Researcher: The target is the quinol monooxygenase YgiN from Microbacteriaceae: MKKVLLAQFTVAPSGAEVVRQLVVEYAHAVRAEKGNRLFAPTTRQDDPNSYLIFEEYENDEAFAVHLSTAHCAAFNAAIAPWIHGGATTLIELVDIESVGGANDSRTLV

The starting antibody Fv is: VH: EVKLVESGGGLVQPGGSLSLSCAASGFIFGVYVMTWVRQPPGKALEWLALIRNEAAGETTEYSASVKGRFTISRDNSQSILYLQMNALRAEDSATYYCTRQRFGLDVFLYWGQGTTLTVSS VL: DIQMTQSPASLSVSVGETVTITCRATKNVDDDVAWYQQKQGRSPQLLVYAASFLADGVPSRFSGSGSGTQFSLRINSLQSEDFGNYYCQHGDDDSATFGGGTKLEIK

Computed backbone of the complex, before any changes:
Amino acid sequence: MKKVLLAQFTVAPSGAEVVRQLVVEYAHAVRAEKGNRLFAPTTRQDDPNSYLIFEEYENDEAFAVHLSTAHCAAFNAAIAPWIHGGATTLIELVDIESVGGANDSRTLV
Amino acid sequence: EVKLVESGGGLVQPGGSLSLSCAASGFIFGVYVMTWVRQPPGKALEWLALIRNEAAGETTEYSASVKGRFTISRDNSQSILYLQMNALRAEDSATYYCTRQRFGLDVFLYWGQGTTLTVSS
Amino acid sequence: DIQMTQSPASLSVSVGETVTITCRATKNVDDDVAWYQQKQGRSPQLLVYAASFLADGVPSRFSGSGSGTQFSLRINSLQSEDFGNYYCQHGDDDSATFGGGTKLEIK
Repeated sequence: MKKVLLAQFTVAPSGAEVVRQLVVEYAHAVRAEKGNRLFAPTTRQDDPNSYLIFEEYENDEAFAVHLSTAHCAAFNAAIAPWIHGGATTLIELVDIESVGGANDSRTLV
Repeated sequence: EVKLVESGGGLVQPGGSLSLSCAASGFIFGVYVMTWVRQPPGKALEWLALIRNEAAGETTEYSASVKGRFTISRDNSQSILYLQMNALRAEDSATYYCTRQRFGLDVFLYWGQGTTLTVSS
Repeated sequence: DIQMTQSPASLSVSVGETVTITCRATKNVDDDVAWYQQKQGRSPQLLVYAASFLADGVPSRFSGSGSGTQFSLRINSLQSEDFGNYYCQHGDDDSATFGGGTKLEIK
């Protein structure tokens, strides 16, 4: 089952440009991972310092590989001085169509 | 905009010394690996040295062709990369490029315009 | 030490043709190969990274492929602005190595 996440963090105004550059370049490293299916950085329209990064990986193992990469560790260390709380928030998501894939409709004729 | 500007090239006698510098702007210098690459006239690109970012301790690596003769260093407060070149030889004649890796990958994303060293008696 | 052997050393081709440039590593380098274009009198520019990913702004007529020890850069429907020198590169945490280059001349 694919692994779906939303990463969230808010950048202090003094770090706005540096974090934007880091996120753009980091995205290329993440998308080059064999198990990454999507890495889509966005910001809120009403707050360009509030990041929302939608991520998909082939499975739990692919996400574990992602977390073990040197570029993941380097990215989190590099942004930490500029973001509230010093760390990102990860929200695990479930694709609503996948949850229903084995649903009861198949048990009826 | 990311910008890299090399300077310090010129004409030097064999056995001489020269220091190159690279002024960087448009990014937070201390978070990136920085590298020197050279190209002799009409020849292939040759990687020379890298210096790691501040978080990795600014450790250095050198190609066998320059190890012991060249020293890479950085001043993160001024955003300047340096290459001190000693015991220069005719084969060191080249255009020297300052380059910055893409964050998270071992590829050279931004390049300066180069500065030319000629070693001649 | 990893060596990158690039071939051919030069090509003379017409606009509209398809060309393939190859690069061979002396050891397995997985997908850690990049390709660069260098036009006369200019600095190199990144074309391909991780064997097959196009850098931003690179036309889709360029493509990279390969893994392990064999790598290729393909240019479909060659344009006049594509002439110049092409280099493959392998890099890791400690070093980098370029291929010997391929000079692409438009006939």

Where does it sit?

Modeller: On a mostly helical surface, with residues numbered sequentially along each chain. Heavy CDR-H3 covers target L22, E25, H28, A29, A74, F75 and A78, while CDR-H1 reaches V18 and Q21. The light chain meets target H28, R31, A32 and the loop residue K34. All structures and binding effects here are computed, not measured.

Researcher: Take heavy F27P with light F53Y and D56S. Heavy F27 grazes target Q21, light F53 packs against R31 and A32, and light D56 hydrogen-bonds to H28. Is this variant neutral for binding?

Modeller: No, it is predicted to be very detrimental. No reliable pose emerges, so there are no new contacts to interpret, and no single mutation can be blamed.

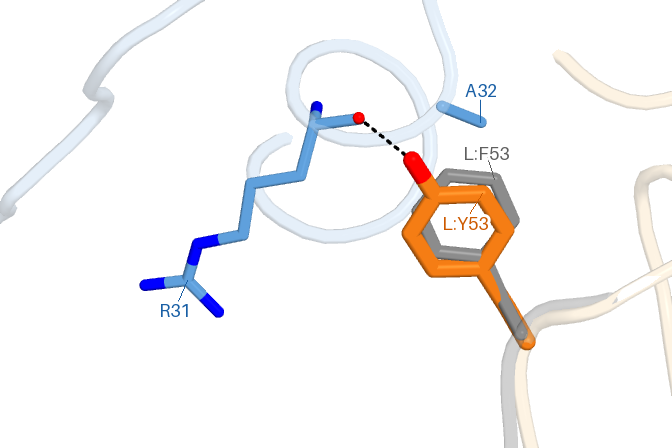
Light F53Y beside target R31 and A32, with the old side chain gray, the new one orange and target residues blue. Dashes in these pictures mark polar contacts in a single prediction; only those that persist from model to model count as bonds in the text.

Researcher: Heavy G26 hydrogen-bonds through its backbone to target Q21, and heavy Y110 brushes E25. How does heavy G26F with Y110T rank against the starting design?

Modeller: Far below it in predicted binding, with no dependable placement. Glycine may allow a backbone shape that phenylalanine resists, but Y110T could equally be responsible.

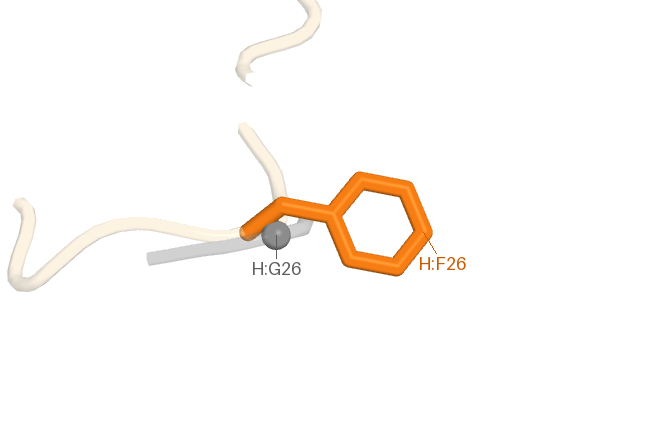
Heavy G26F, with no target residue near enough to draw.

Researcher: Light D32 and A55 make no steady target contact. What do light D32E and A55N do to binding?

Modeller: Improvement, as predicted, so this becomes the working design. Neither new side chain settles against the target, but heavy R102 gains a hydrogen bond to target H28. The effect may be indirect, through loop positioning.

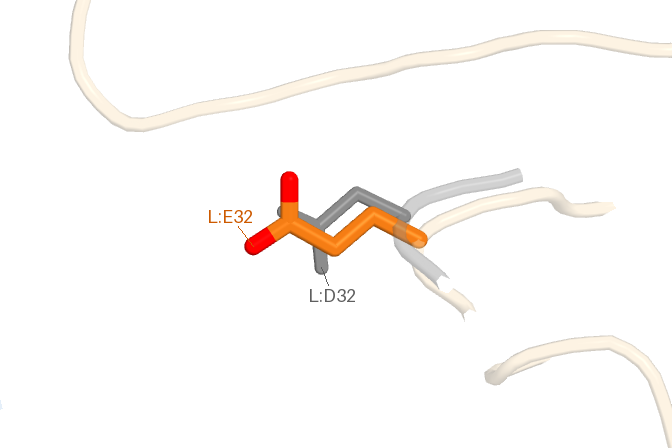
Light D32E, with no target residue in drawing range.

Researcher: Heavy I28 rests against target V18. Is the binder improved by I28L?

Modeller: It appears so in the predictions, and the mutation is carried forward. Leucine keeps V18 and also reaches target W82. Heavy V31 now packs against A78, though heavy Y32 loses a hydrogen bond to Q21. Leucine branches farther from the backbone, which probably suits this hydrophobic patch better.

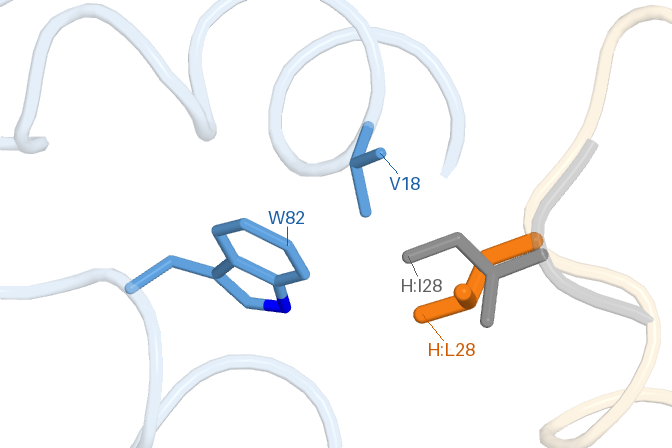
Heavy I28L with target V18 and W82.

Researcher: Next are heavy G30N, A55L and R102S. The first two positions have no steady contact, while R102 lies against target E25 and H28. What happens to predicted affinity?

Modeller: It rises, and all three join the working design. Heavy N30 stays clear of the target, L55 lightly touches target A73, A74 and A77, and S102 only grazes E25. Light Y49 loses its hydrogen bond to H28. Leucine plausibly suits that alanine-rich surface, but the contacts neither explain the gain well nor assign credit.

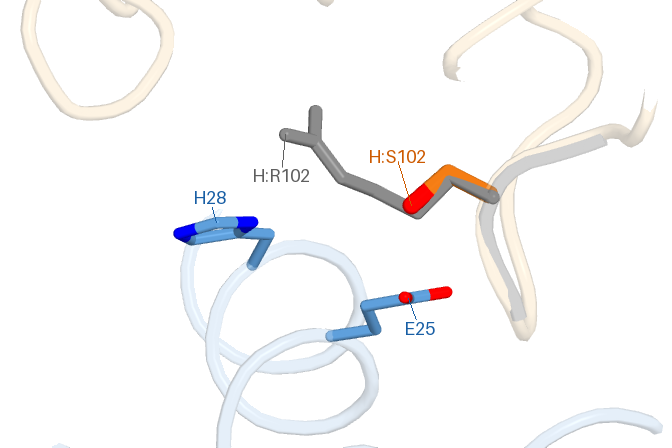
Heavy R102S with target E25 and H28.

Researcher: Now heavy F27P alone, replacing the ring that skims target Q21. Keep, cut or indifferent?

Modeller: Cut; predicted binding worsens sharply. Proline packs against target V18, and heavy Y32 trades L22 for packing and a hydrogen bond with E25. Heavy G26 loses its bond to Q21, and heavy L109 leaves E25. Since F27 hardly meets the target, I infer that it supports the shape of CDR-H1.

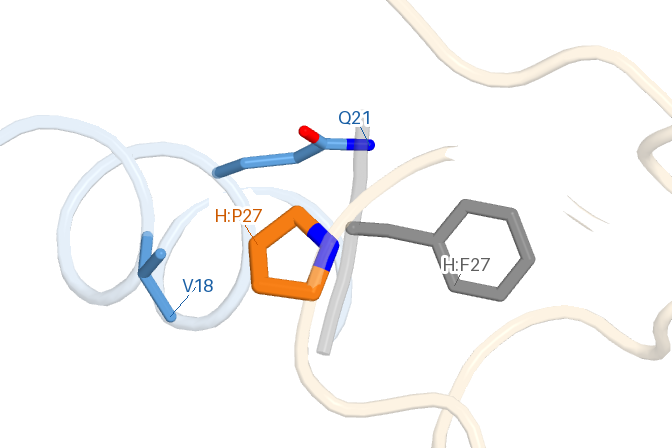
Heavy F27P with target V18 and Q21.

Researcher: Consider heavy F27Y, F103H and L105R. F27 grazes target Q21. F103 packs against L22, E25, Y26, A74, F75 and A78, with a backbone hydrogen bond to E25, and L105 covers H28 and A29. Is the combination neutral?

Modeller: No, it is strongly detrimental in the model, which finds no trustworthy pose. Polar histidine and charged arginine probably fit these largely nonpolar contacts poorly, though the change at heavy 27 confounds that reading.

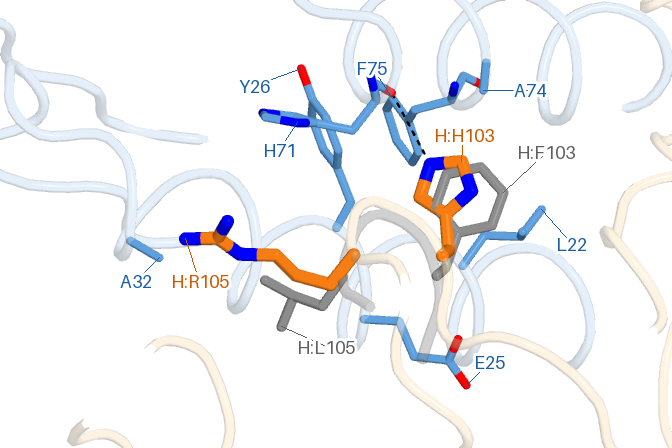
Heavy F103H and L105R among target L22, E25, Y26, A32, H71, A74 and F75.

Researcher: Heavy Y110 brushes target E25, and light D56 hydrogen-bonds to H28. Where does heavy Y110L with light D56P rank against the working design?

Modeller: Far below it in computed binding. Heavy L110 has no steady contact, light P56 merely packs against H28, and light D30 loses a salt bridge to target K34. Proline cannot replace aspartate's hydrogen bond, which may matter, but so may the missing tyrosine.

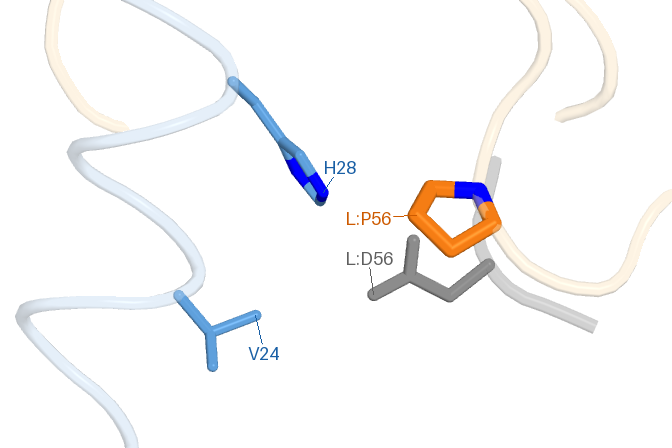
Light D56P with target V24 and H28.

Researcher: Heavy F27 skims target Q21, heavy Y32 packs against L22, and light F53 covers R31 and A32. A verdict on heavy F27L and Y32T with light F53W?

Modeller: Decline, and the predicted drop is steep. The complex cannot be placed with confidence. Removing two rings from CDR-H1 may undermine the loop, or tryptophan may be too bulky.

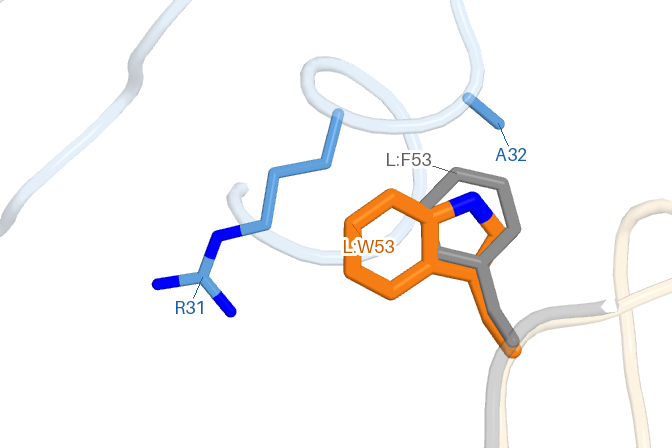
Light F53W beside target R31 and A32.

Researcher: Light D94, in CDR-L3, has no lasting target contact. Does D94S improve the binder?

Modeller: It appears not; predicted binding is about the same, so D94 stays. Serine makes no steady contact either, suggesting this charge matters little.

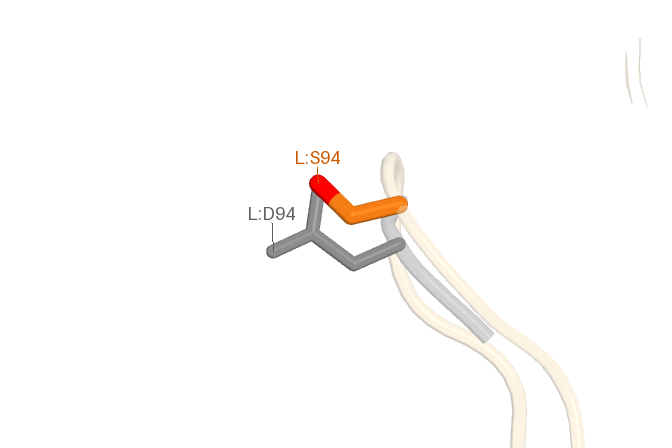
Light D94S, with no target residue close enough to show.

Researcher: Heavy Q101 just reaches target E25, and light S52 has no stable contact. How does predicted affinity respond to heavy Q101R with light S52K?

Modeller: It holds roughly steady, and neither is adopted. Arginine still only grazes E25, and lysine finds no partner. Positive charge near a glutamate seems to offer little unless it is placed to form a salt bridge.

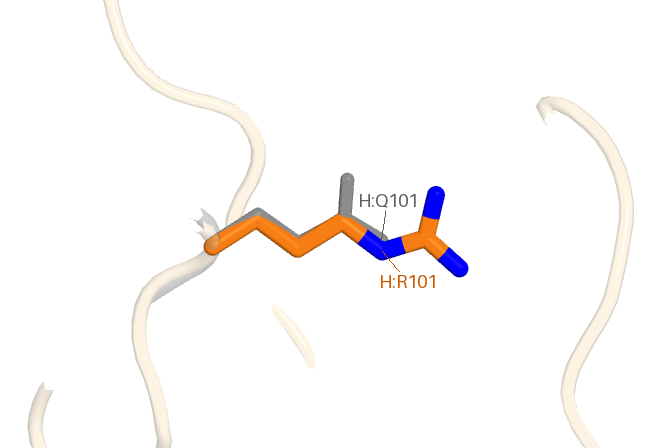
Heavy Q101R, with no target residue near enough to appear.

Researcher: Heavy F27 brushes target Q21, heavy V31 packs against A78, and heavy S102 grazes E25. Your call on heavy F27R, V31N and S102R?

Modeller: Cut; modelled binding is much worse. R27 hydrogen-bonds to the target S14 backbone and packs against V18, N31 keeps A78, and R102 lies against H28. Heavy Y32 and light Y49 gain hydrogen bonds to E25 and H28, respectively. However, heavy G26 loses Q21 and light D30 loses K34. Both isolated F27P and this variant break the G26 bond, hinting again at a disturbed loop, though F27R is not tested alone.

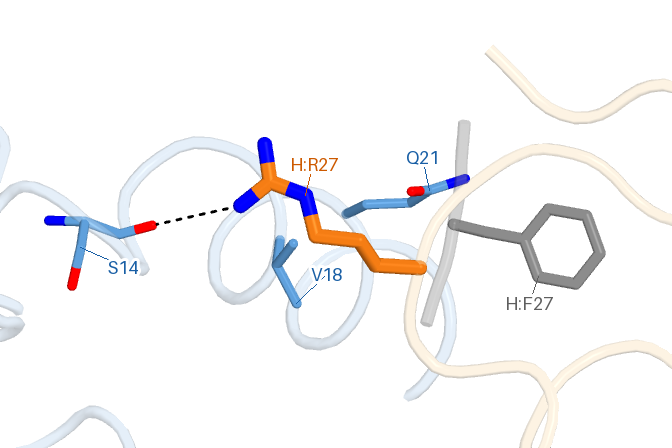
Heavy F27R with target S14, V18 and Q21.

Researcher: Heavy R100 hydrogen-bonds to target Q21 and forms a salt bridge with E25. Light D30 pairs with K34, and light Y49 packs against H28. Is heavy R100G with light D30N and Y49F neutral?

Modeller: No, it is predicted to be detrimental. Heavy G100 and light N30 lose their contacts, while light F49 stays against H28. Heavy Y32 and Y110 pick up hydrogen bonds to E25, with Y32 also packing there, but these apparently cannot replace the lost charge pairs.

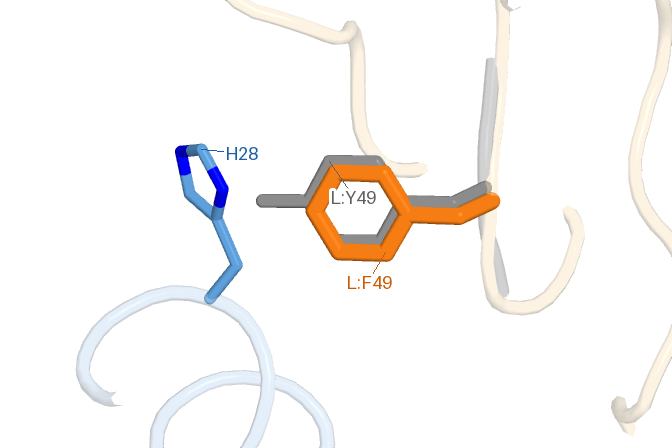
Light Y49F with target H28.

Researcher: Heavy Y32 packs against target L22, heavy G104 skims A29 and H71, and light D31 forms a salt bridge with K34. How would you rank heavy Y32R and G104N with light D31Y?

Modeller: Far below the working design in the predictions, with no credible pose. Any could contribute: arginine puts charge beside a leucine, asparagine may crowd the CDR-H3 tip, and tyrosine removes a negative partner for K34.

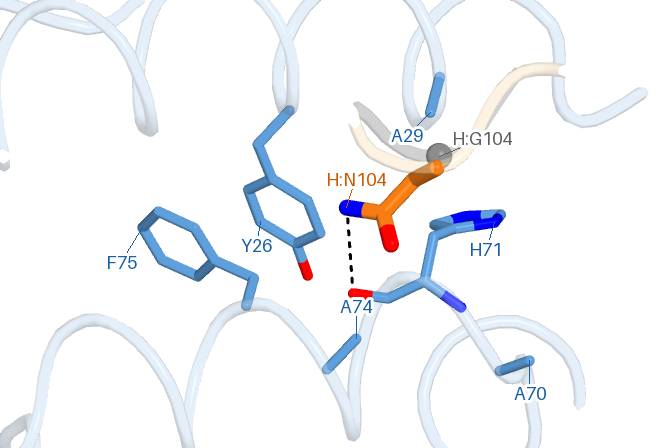
Heavy G104N among target Y26, A29, A70, H71, A74 and F75.

Researcher: Heavy S102 lightly touches target E25. What does S102D do?

Modeller: Decline, a large one in predicted binding. Aspartate puts negative charge close to E25, so repulsion is the likely cause, consistent with serine and arginine both appearing in accepted designs. Heavy Y32 gains packing and a hydrogen bond with E25, while light D30 loses K34.

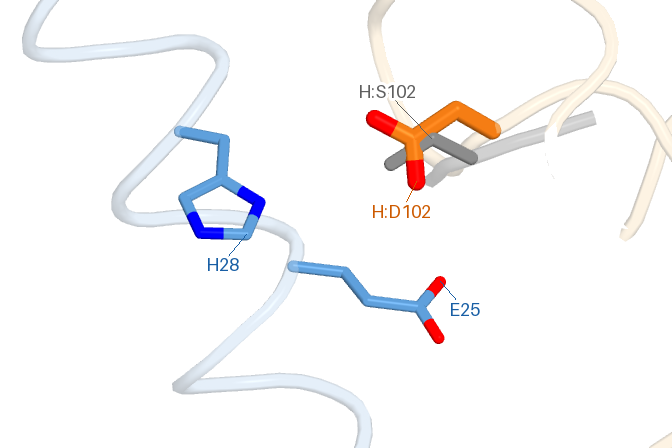
Heavy S102D with target E25 and H28.

Researcher: Which design is best overall?

Modeller: The one carrying heavy I28L, G30N, A55L and R102S with light D32E and A55N. It has a confidently modelled interface and is predicted to bind far better than the start: VH: EVKLVESGGGLVQPGGSLSLSCAASGFLFNVYVMTWVRQPPGKALEWLALIRNELAGETTEYSASVKGRFTISRDNSQSILYLQMNALRAEDSATYYCTRQSFGLDVFLYWGQGTTLTVSS VL: DIQMTQSPASLSVSVGETVTITCRATKNVDDEVAWYQQKQGRSPQLLVYAASFLNDGVPSRFSGSGSGTQFSLRINSLQSEDFGNYYCQHGDDDSATFGGGTKLEIK

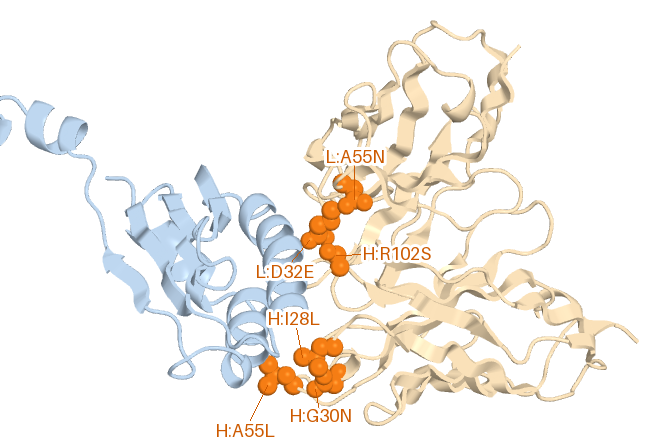
The final complex, with the target pale blue, the binder pale orange and side chains that differ from the start as orange spheres.

Researcher: What does this target want from a binder?

Modeller: The predictions favor a hydrophobic center with matched charges around it. Heavy F103 supplies a ring against target L22, Y26, A74, F75 and A78, flanked by heavy L105 on H28 and A29. Heavy L28, V31 and Y32 cover V18, A78 and L22, with leucine preferred over isoleucine at 28.

Target E25 pairs with heavy R100, which joins the heavy G26 backbone in bonding to Q21. Target K34 meets the acidic light D30 and D31. H28 takes a hydrogen bond from light D56 and packing from light Y49, while light F53 covers R31 and A32. Most of these roles rest on contacts and combined mutations, so their individual weights are uncertain.

The clearest things to avoid are aspartate at heavy 102 and proline at heavy 27. Every variant replacing heavy F27 fares far worse in the predictions, so they favor keeping that phenylalanine, however little target it touches.